Engineer: The target is a hemerythrin-like domain-containing protein from Planctomycetota: MNDVPPLFTRVDISAGSAGPPARSSPAGDLSETNRLLQEMVAQQRRSCDLLTELLAQVSLQQRQRAAELKTWKEANPELATSCRRAAESLSKVHTEFLASIAQEAAENADDFTDSEYALGEFIDRYGPRLAHFNGVLQLFAQLGAPLPPSEASAEG

The starting design is a 65-residue minibinder: SEILAIVAASGGDPKEALILFFEYMGQVAFEFAVNNPDSDDIGEEFREYFRRQMKELLKELKKAQ

Folding the sequences together gives this model.
């Protein structure tokens, strides 16, 4: 007689019935329930195996992309340095752009609160530039980022 | 929410909050582009998200005043 609310806890599965379970003991449901639980465990294990394989594939893809980038940087060190310099210059321009549009938005905040049209016009004006600028900046930063410490003399 | 974190990080200063917000929107736009590499038409989804988030930011900044 098991207390019971923690259904997946094995408190009493191994605490058997008082005698060997008869094949037609009081509930064929107990035999069917045990079979269904075994199937659920098997399906859970299969699901975990598939998730493990998916995670392995994602990790492999990330390492392959990192290796491709590393190979490119080793083959094109002058271009990678140019991308780093471009990213640094673009970062300064990006900061100035953000400050400029933040100033405009702060000055017009009441208008944007009171008018969906004014807010929509502001977003239409600056939204695409913000999206594009960030994308270009991140691309150059990625291409120009220094290689990890496997290069023995990174100090130049 | 991200908006409440931005207001807290800015100390309620409207210009600092807007700078942080626009930086966040730039990152969101990048994430939309990465998740839809075959589509150049992410601009409508991004602009609608931007509109909703900016309205919430402006509301929270007004409360902080």
């Amino acid at each position: 007689m098991n207390d019971v609310p923690p259904l997946f806890t094995r408190v009493d599965i191994s605490a058997g019935s008082a005698g060997p379970p008869a094949r037609s003991s009081p509930a064929g449901d107990l035999s069917e329930t045990n079979r269904l639980l075994q199937e659920m465990v098997a399906q859970q294990r299969r699901s975990c195996d598939l998730l493990t394989e998916l995670l392995a594939q994602v990790s492999l893809q990330q390492r392959q992309r990192a290796a491709e980038l590393k190979t490119w940087k080793e083959a094109n060190p002058e271009l990678a340095t140019s991308c780093r310099r471009a990213a640094e210059s673009l970062s300064k321009v990006h900061t100035e752009f953000l400050a400029s549009i933040a100033q405009e938005a702060a000055e017009n905040a009441d208008d944007f609160t009171d008018s969906e049209y004014a807010l929509g016009e502001f977003i239409d004006r600056y939204g695409p530039r913000l999206a594009h600028f960030n994308g270009v900046l991140q691309l150059f930063a990625q291409l120009g980022a220094p290689l990890p410490p496997s290069e023995a003399s990174a100090e130049g | 929410s991200e908006i409440l974190a931005i207001v807290a990080a800015s100390g309620g200063d409207p210009k600092e909050a807007l700078i942080l917000f626009f930086e966040y929107m730039g990152q969101v736009a990048f994430e939309f582009a990465v998740n839809n590499p075959d589509s150049d038409d992410i601009g409508e989804e991004f602009r609608e998200y931007f509109r909703r988030q900016m309205k919430e930011l402006l509301k929270e900044l007004k409360k902080a005043q």

How does it sit?

Analyst: Its second and third helices lie against a helical, largely hydrophobic surface. Binder L18, I19 and F22 gather around target A102, while binder F50 and M54 cover target I123, L130, F112 and L119. Binder R47, R51 and K55 form salt bridges with target D124 and E116. All structures and outcomes here are computed, not measured.

Engineer: Does F to L at position 22 reduce affinity?

Analyst: Yes, predicted affinity falls sharply. Binder F22 lies among target I101, A102, A105, F122 and L130, and the smaller leucine leaves no reliable pose. The ring may matter in this setting, so the starting design stays.

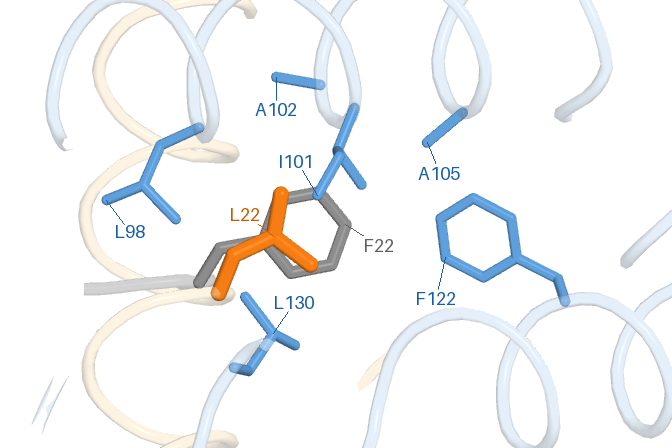
F to L at position 22 near target I101, F122 and L130, with the old side chain gray, the new orange and target residues blue. The close-ups each come from a single predicted structure, whose polar contacts are dashed; the text goes by what most predictions agree on, which may be fewer bonds.

Engineer: Give me a call on F to L at position 22, F to Y at 30 and R to K at 47, together.

Analyst: Keep; predicted binding improves, making this the best design so far. Binder L22 now settles against target L98, I101, A102 and L130. Binder Y30 only grazes target N134 and Q138, and K47 preserves the salt bridge to target D124. The companion edits apparently make leucine workable, though the contacts don't show how.

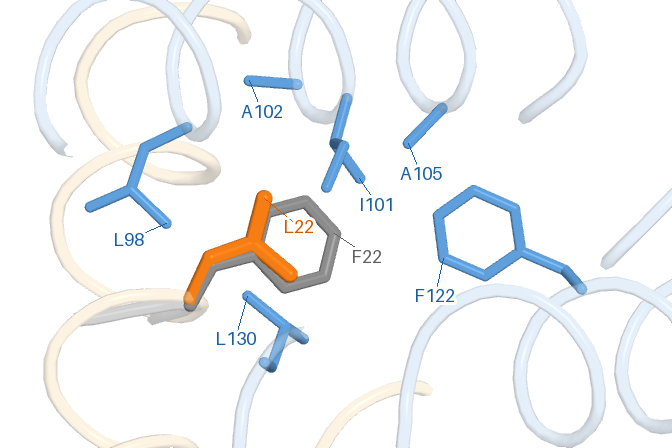
F to L at position 22, with target L98, I101, A102 and L130.

Engineer: After L to I at position 18, G to S at 26 and Q to K at 27, does it bind more or less avidly?

Analyst: Much less avidly, the prediction says. Binder I18 keeps target A102, A105 and A106, S26 adds a backbone hydrogen bond to target N134, and K27 brushes that residue. But binder L22 loses target L130. Serine may crowd this spot, though no edit is isolated.

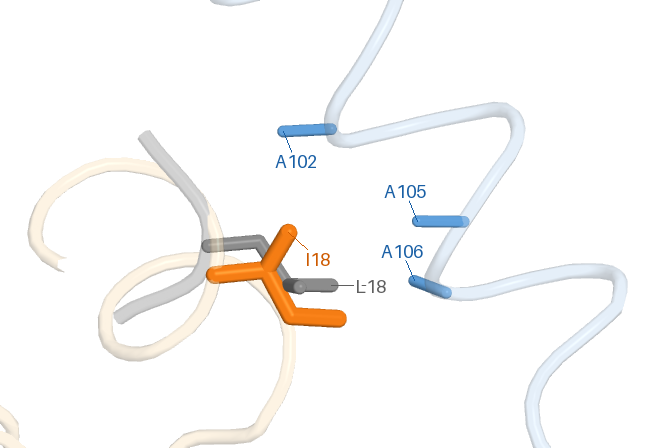
L to I at position 18, with target A102, A105 and A106.

Engineer: Is F to N at position 50 likely to make it stickier?

Analyst: No, likely far less sticky. Binder F50 rests on target I123 and L130, and asparagine gives no dependable pose. A small polar amide is probably poor cover for those hydrocarbon side chains.

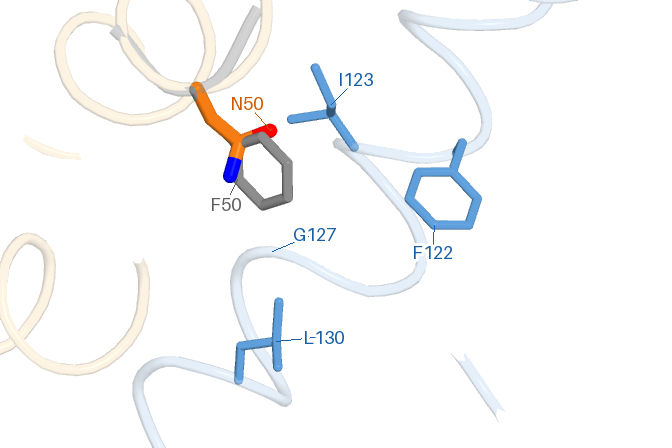
F to N at position 50, overlaid on the earlier pose beside target I123 and L130.

Engineer: Is binding gained or reduced with F to Y at position 50?

Analyst: Greatly reduced in the prediction, again without a credible pose. Tyrosine keeps the ring, so its hydroxyl presumably lacks room or a polar partner near target I123 and L130.

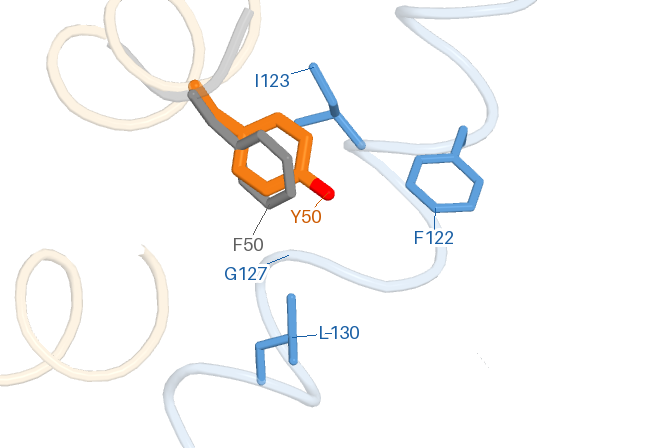
F to Y at position 50, overlaid on the earlier pose beside target I123 and L130.

Engineer: Is M to F at position 54 an upgrade?

Analyst: No, a large predicted downgrade. The ring still meets target F112 and L119, but binder K15, F46 and F50 lose their packing on target Q103, G127 and L130, respectively. Flexible methionine may fit where a rigid ring shifts the whole binder.

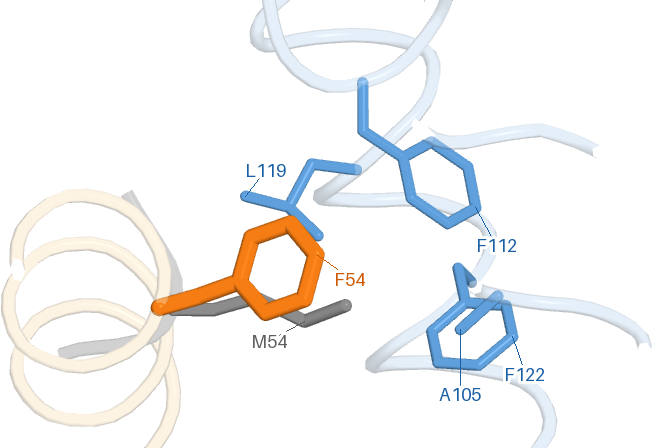
M to F at position 54, with target F112, L119 and F122.

Engineer: Do L to F at position 18, E to A at 23 and E to L at 45 reduce affinity?

Analyst: No, predicted affinity rises, and this candidate becomes the best design so far. Binder F18 covers the same target alanines, A102, A105 and A106. Binder A23 only skims target L98, where glutamate had packed, and position 45 stays off the interface. Binder I19 gains target A102, and L58 gains target A109. A broader side chain over the alanines or less charge beside L98 could help, but credit can't be divided.

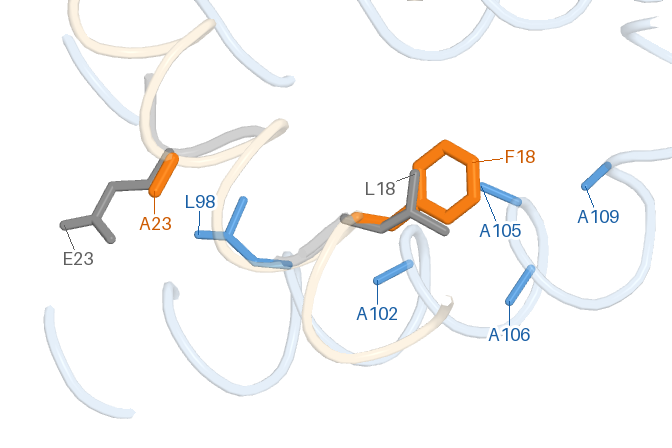
L to F at position 18 and E to A at 23, with target L98, A102, A105 and A106.

Engineer: Keep, cut or indifferent on F to W at position 18?

Analyst: Cut; modelled binding worsens greatly, with no trustworthy pose. The target's alanine patch accommodates leucine or phenylalanine, but tryptophan's double ring is probably too bulky.

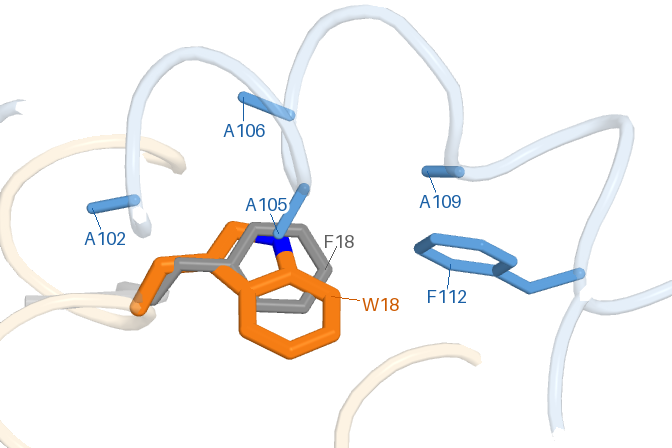
F to W at position 18, with target A102, A105 and A106.

Engineer: After A to G at position 29, does it bind more or less avidly?

Analyst: More avidly in the prediction, so this is now the best design so far. Binder position 29 eases away from target A131, while Y30 gains target G135. Glycine usually costs helix stability, but removing the methyl may let the helices sit closer.

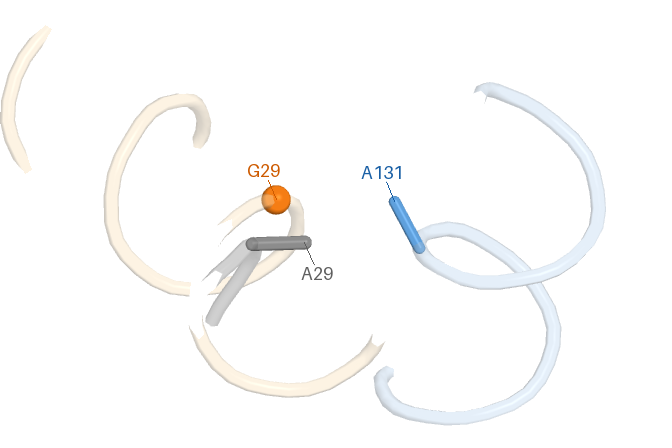
A to G at position 29, with target A131.

Engineer: Is G to I at position 26 likely to make it stickier?

Analyst: No, likely much less sticky, and the pose becomes uncertain. Binder G26 lightly touches target L130, A131 and N134, probably leaving no room for a branched side chain. The earlier serine candidate fits that reading.

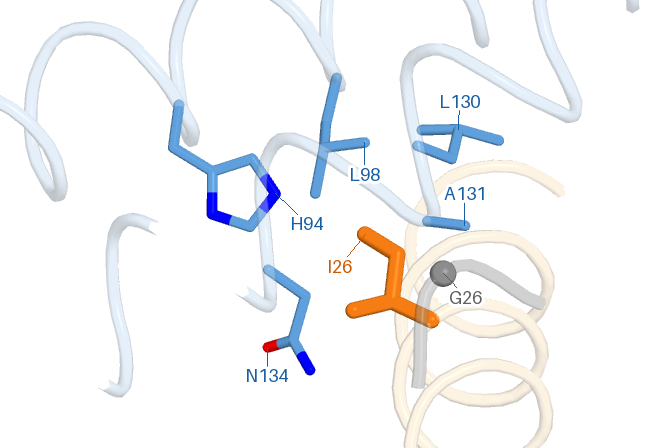
G to I at position 26, with target L130, A131 and N134.

Engineer: Is binding gained or reduced with K to I at position 15?

Analyst: Neither; predicted binding is about unchanged, so lysine stays. Isoleucine loses the hydrogen bond to target Q103 but still leans on it, suggesting that bond is dispensable.

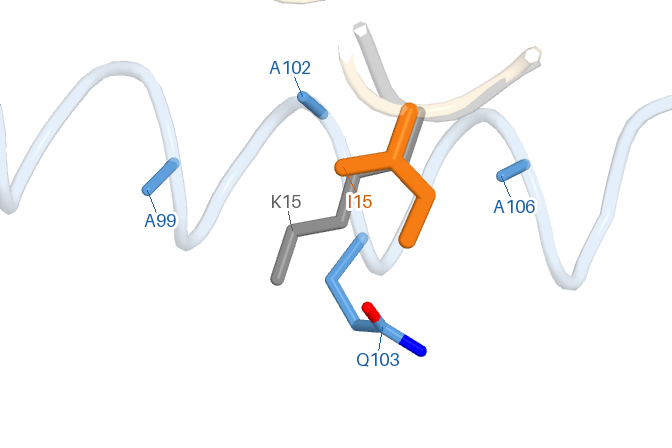
K to I at position 15, with target Q103.

Engineer: Is K to V at position 15, with L to A at 58 and K to Q at 62, an upgrade?

Analyst: No, a steep predicted downgrade. Binder V15 loses target Q103, A58 loses target A109 and F112, and Q62 gives up a faint touch on target D110. Thinner packing at both 15 and 58 is a plausible cause.

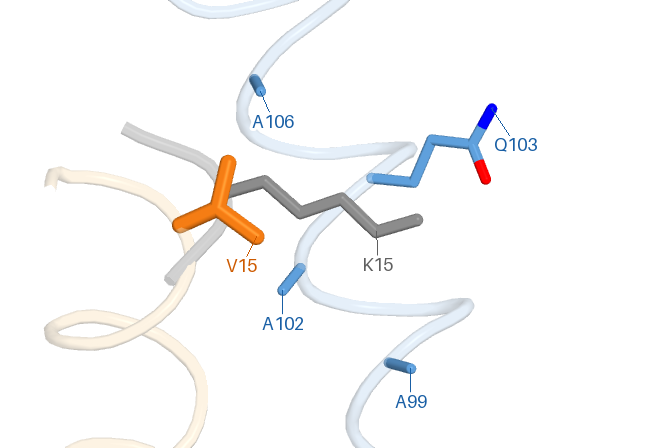
K to V at position 15, with target A102 and Q103.

Engineer: Does L to F at position 22 reduce affinity?

Analyst: No, predicted affinity holds steady, and leucine stays. The ring adds target A105 and F122 to I101, A102 and L130 without evident benefit. Either residue suits this background, unlike the starting one.

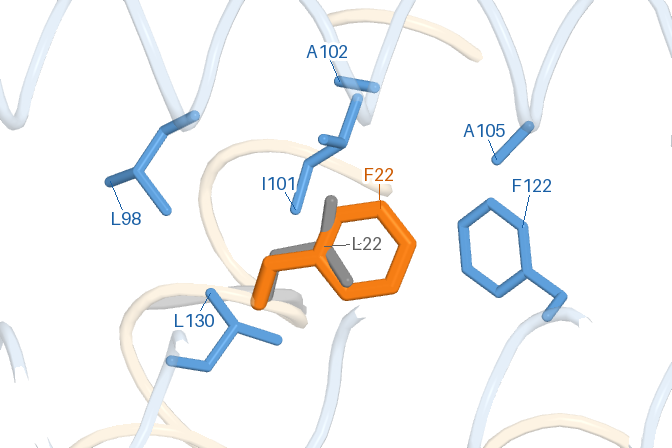
L to F at position 22, with target I101, A105, F122 and L130.

Engineer: What's your call on I to R at position 19?

Analyst: Indifferent; predicted binding is flat, so isoleucine remains. Arginine gives up packing on target A99 and A102, only brushing L98 and A102. Binder F18 gains target A109 and L22 gains target F122, perhaps compensating.

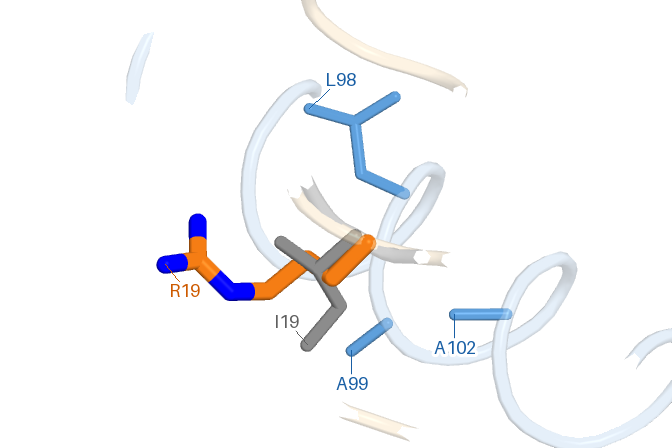
I to R at position 19, with target L98, A99 and A102.

Engineer: After M to Y at position 54, K to M at 55 and L to Q at 58, is binding more or less avid?

Analyst: Far less avid, as modelled. Binder Y54 keeps target F112 and L119 but loses F122. Binder M55 cannot form the salt bridge to target E116, and polar Q58 leaves target A109 and F112. Any of these could contribute.

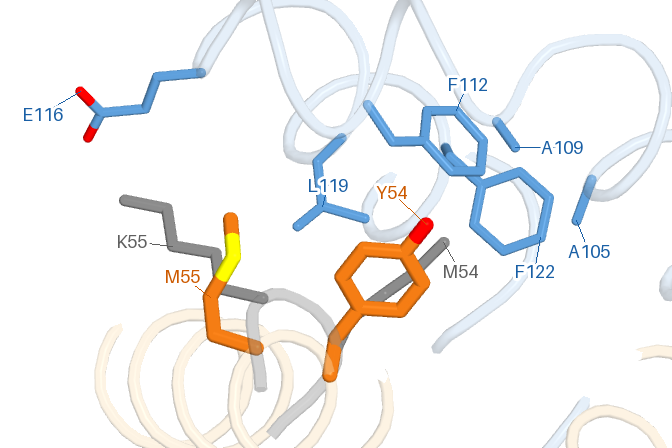
M to Y at position 54 and K to M at 55, with target F112, E116, L119 and F122.

Engineer: Are I to V at position 19, L to S at 22 and L to R at 58 likely to make it stickier?

Analyst: No, likely far less sticky, with no convincing pose. Valine shortens the reach toward target A99, serine puts a hydroxyl by target I101 and L130, and arginine brings charge toward target F112. The polar pair looks most suspect, since position 19 tolerates even arginine.

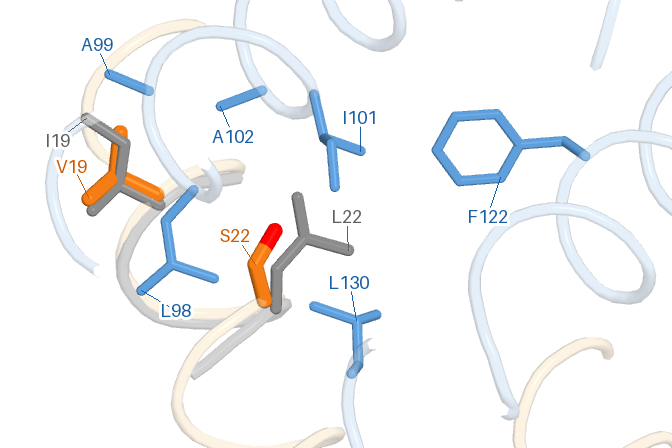
L to S at position 22 and I to V at 19, overlaid on the earlier pose beside target A99, I101 and L130.

Engineer: Is binding gained or reduced with Y to Q at position 30?

Analyst: Neither; it's predicted to stay level, and tyrosine is retained. Glutamine keeps target G135 and trades Q138 for N134, so this polar edge seems not to need a ring.

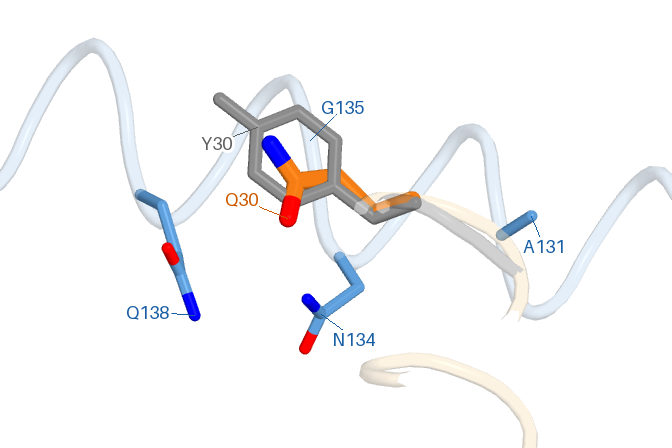
Y to Q at position 30, with target N134, G135 and Q138.

Engineer: Is L to V at position 22, with F to L at 50 and R to K at 51, an upgrade?

Analyst: No, a major predicted downgrade. Binder V22 slips from target I101 and A102 toward L98, and L50 loses target G127 and L130. Binder K51 loses arginine's salt bridge and hydrogen bond to target E116. Binder K15 and I19 lose contacts too, suggesting the shorter side chains together loosen the fit.

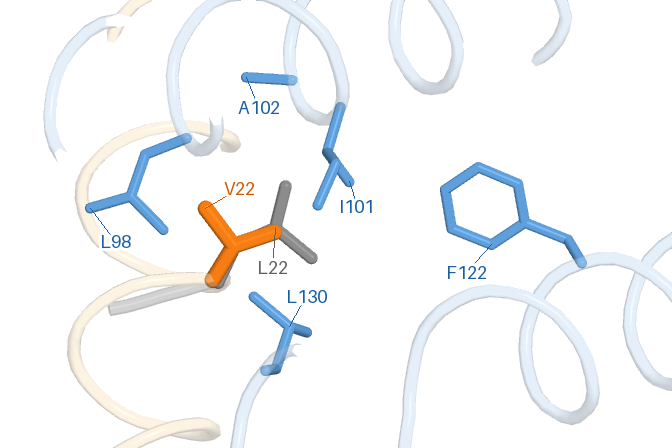
L to V at position 22, with target L98, I101, A102 and L130.

Engineer: Do F to I at position 18, L to W at 22 and F to S at 46 reduce affinity?

Analyst: Yes, predicted affinity drops steeply, and no reliable pose emerges. Isoleucine may cover the target's alanines poorly, tryptophan may crowd target L130, and serine removes the ring resting on target G127. Their effects can't be separated.

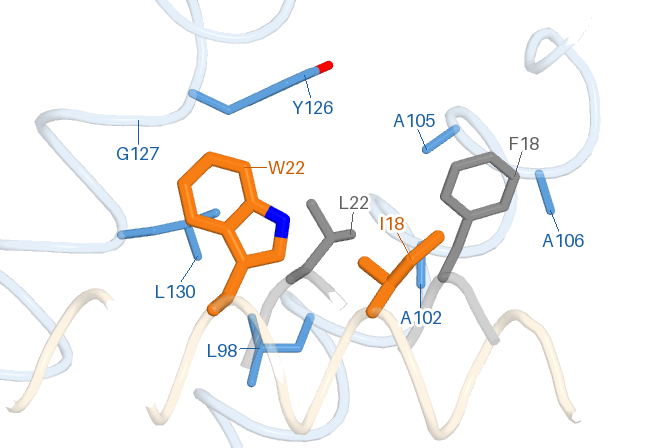
L to W at position 22 and F to I at 18, with target A102, A105, A106 and L130.

Engineer: Which design comes out best?

Analyst: The candidate that introduces G29, also carrying F18, L22, A23, Y30, L45 and K47. It has a confident modelled interface and far better predicted binding than the start: SEILAIVAASGGDPKEAFILFLAYMGQVGYEFAVNNPDSDDIGELFKEYFRRQMKELLKELKKAQ

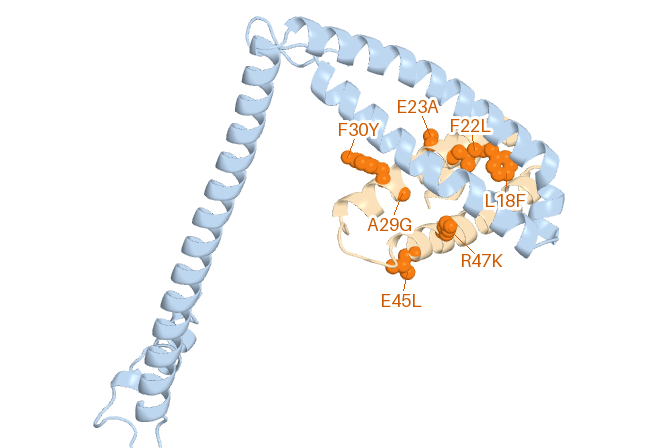
The final complex, with the target pale blue, the binder pale orange and side chains that differ from the start as orange spheres.

Engineer: What does this target want from a binder?

Analyst: The predictions favor closely fitted hydrophobic side chains: binder F18 over the target's alanines, leucine or phenylalanine at 22 depending on background, F50 on target I123 and L130, and flexible M54 on target F112 and L119. They favor glycine at binder positions 26 and 29, where the helices approach closely.

With weaker evidence from combined edits, they support keeping binder F46, L58, and R51 and K55 facing target E116. A positive residue at 47 pairs with target D124, while binder positions 15, 19 and 30 allow some variety. The predictions argue against tryptophan at 18, bulk at 26, asparagine or tyrosine at 50, and rings at 54.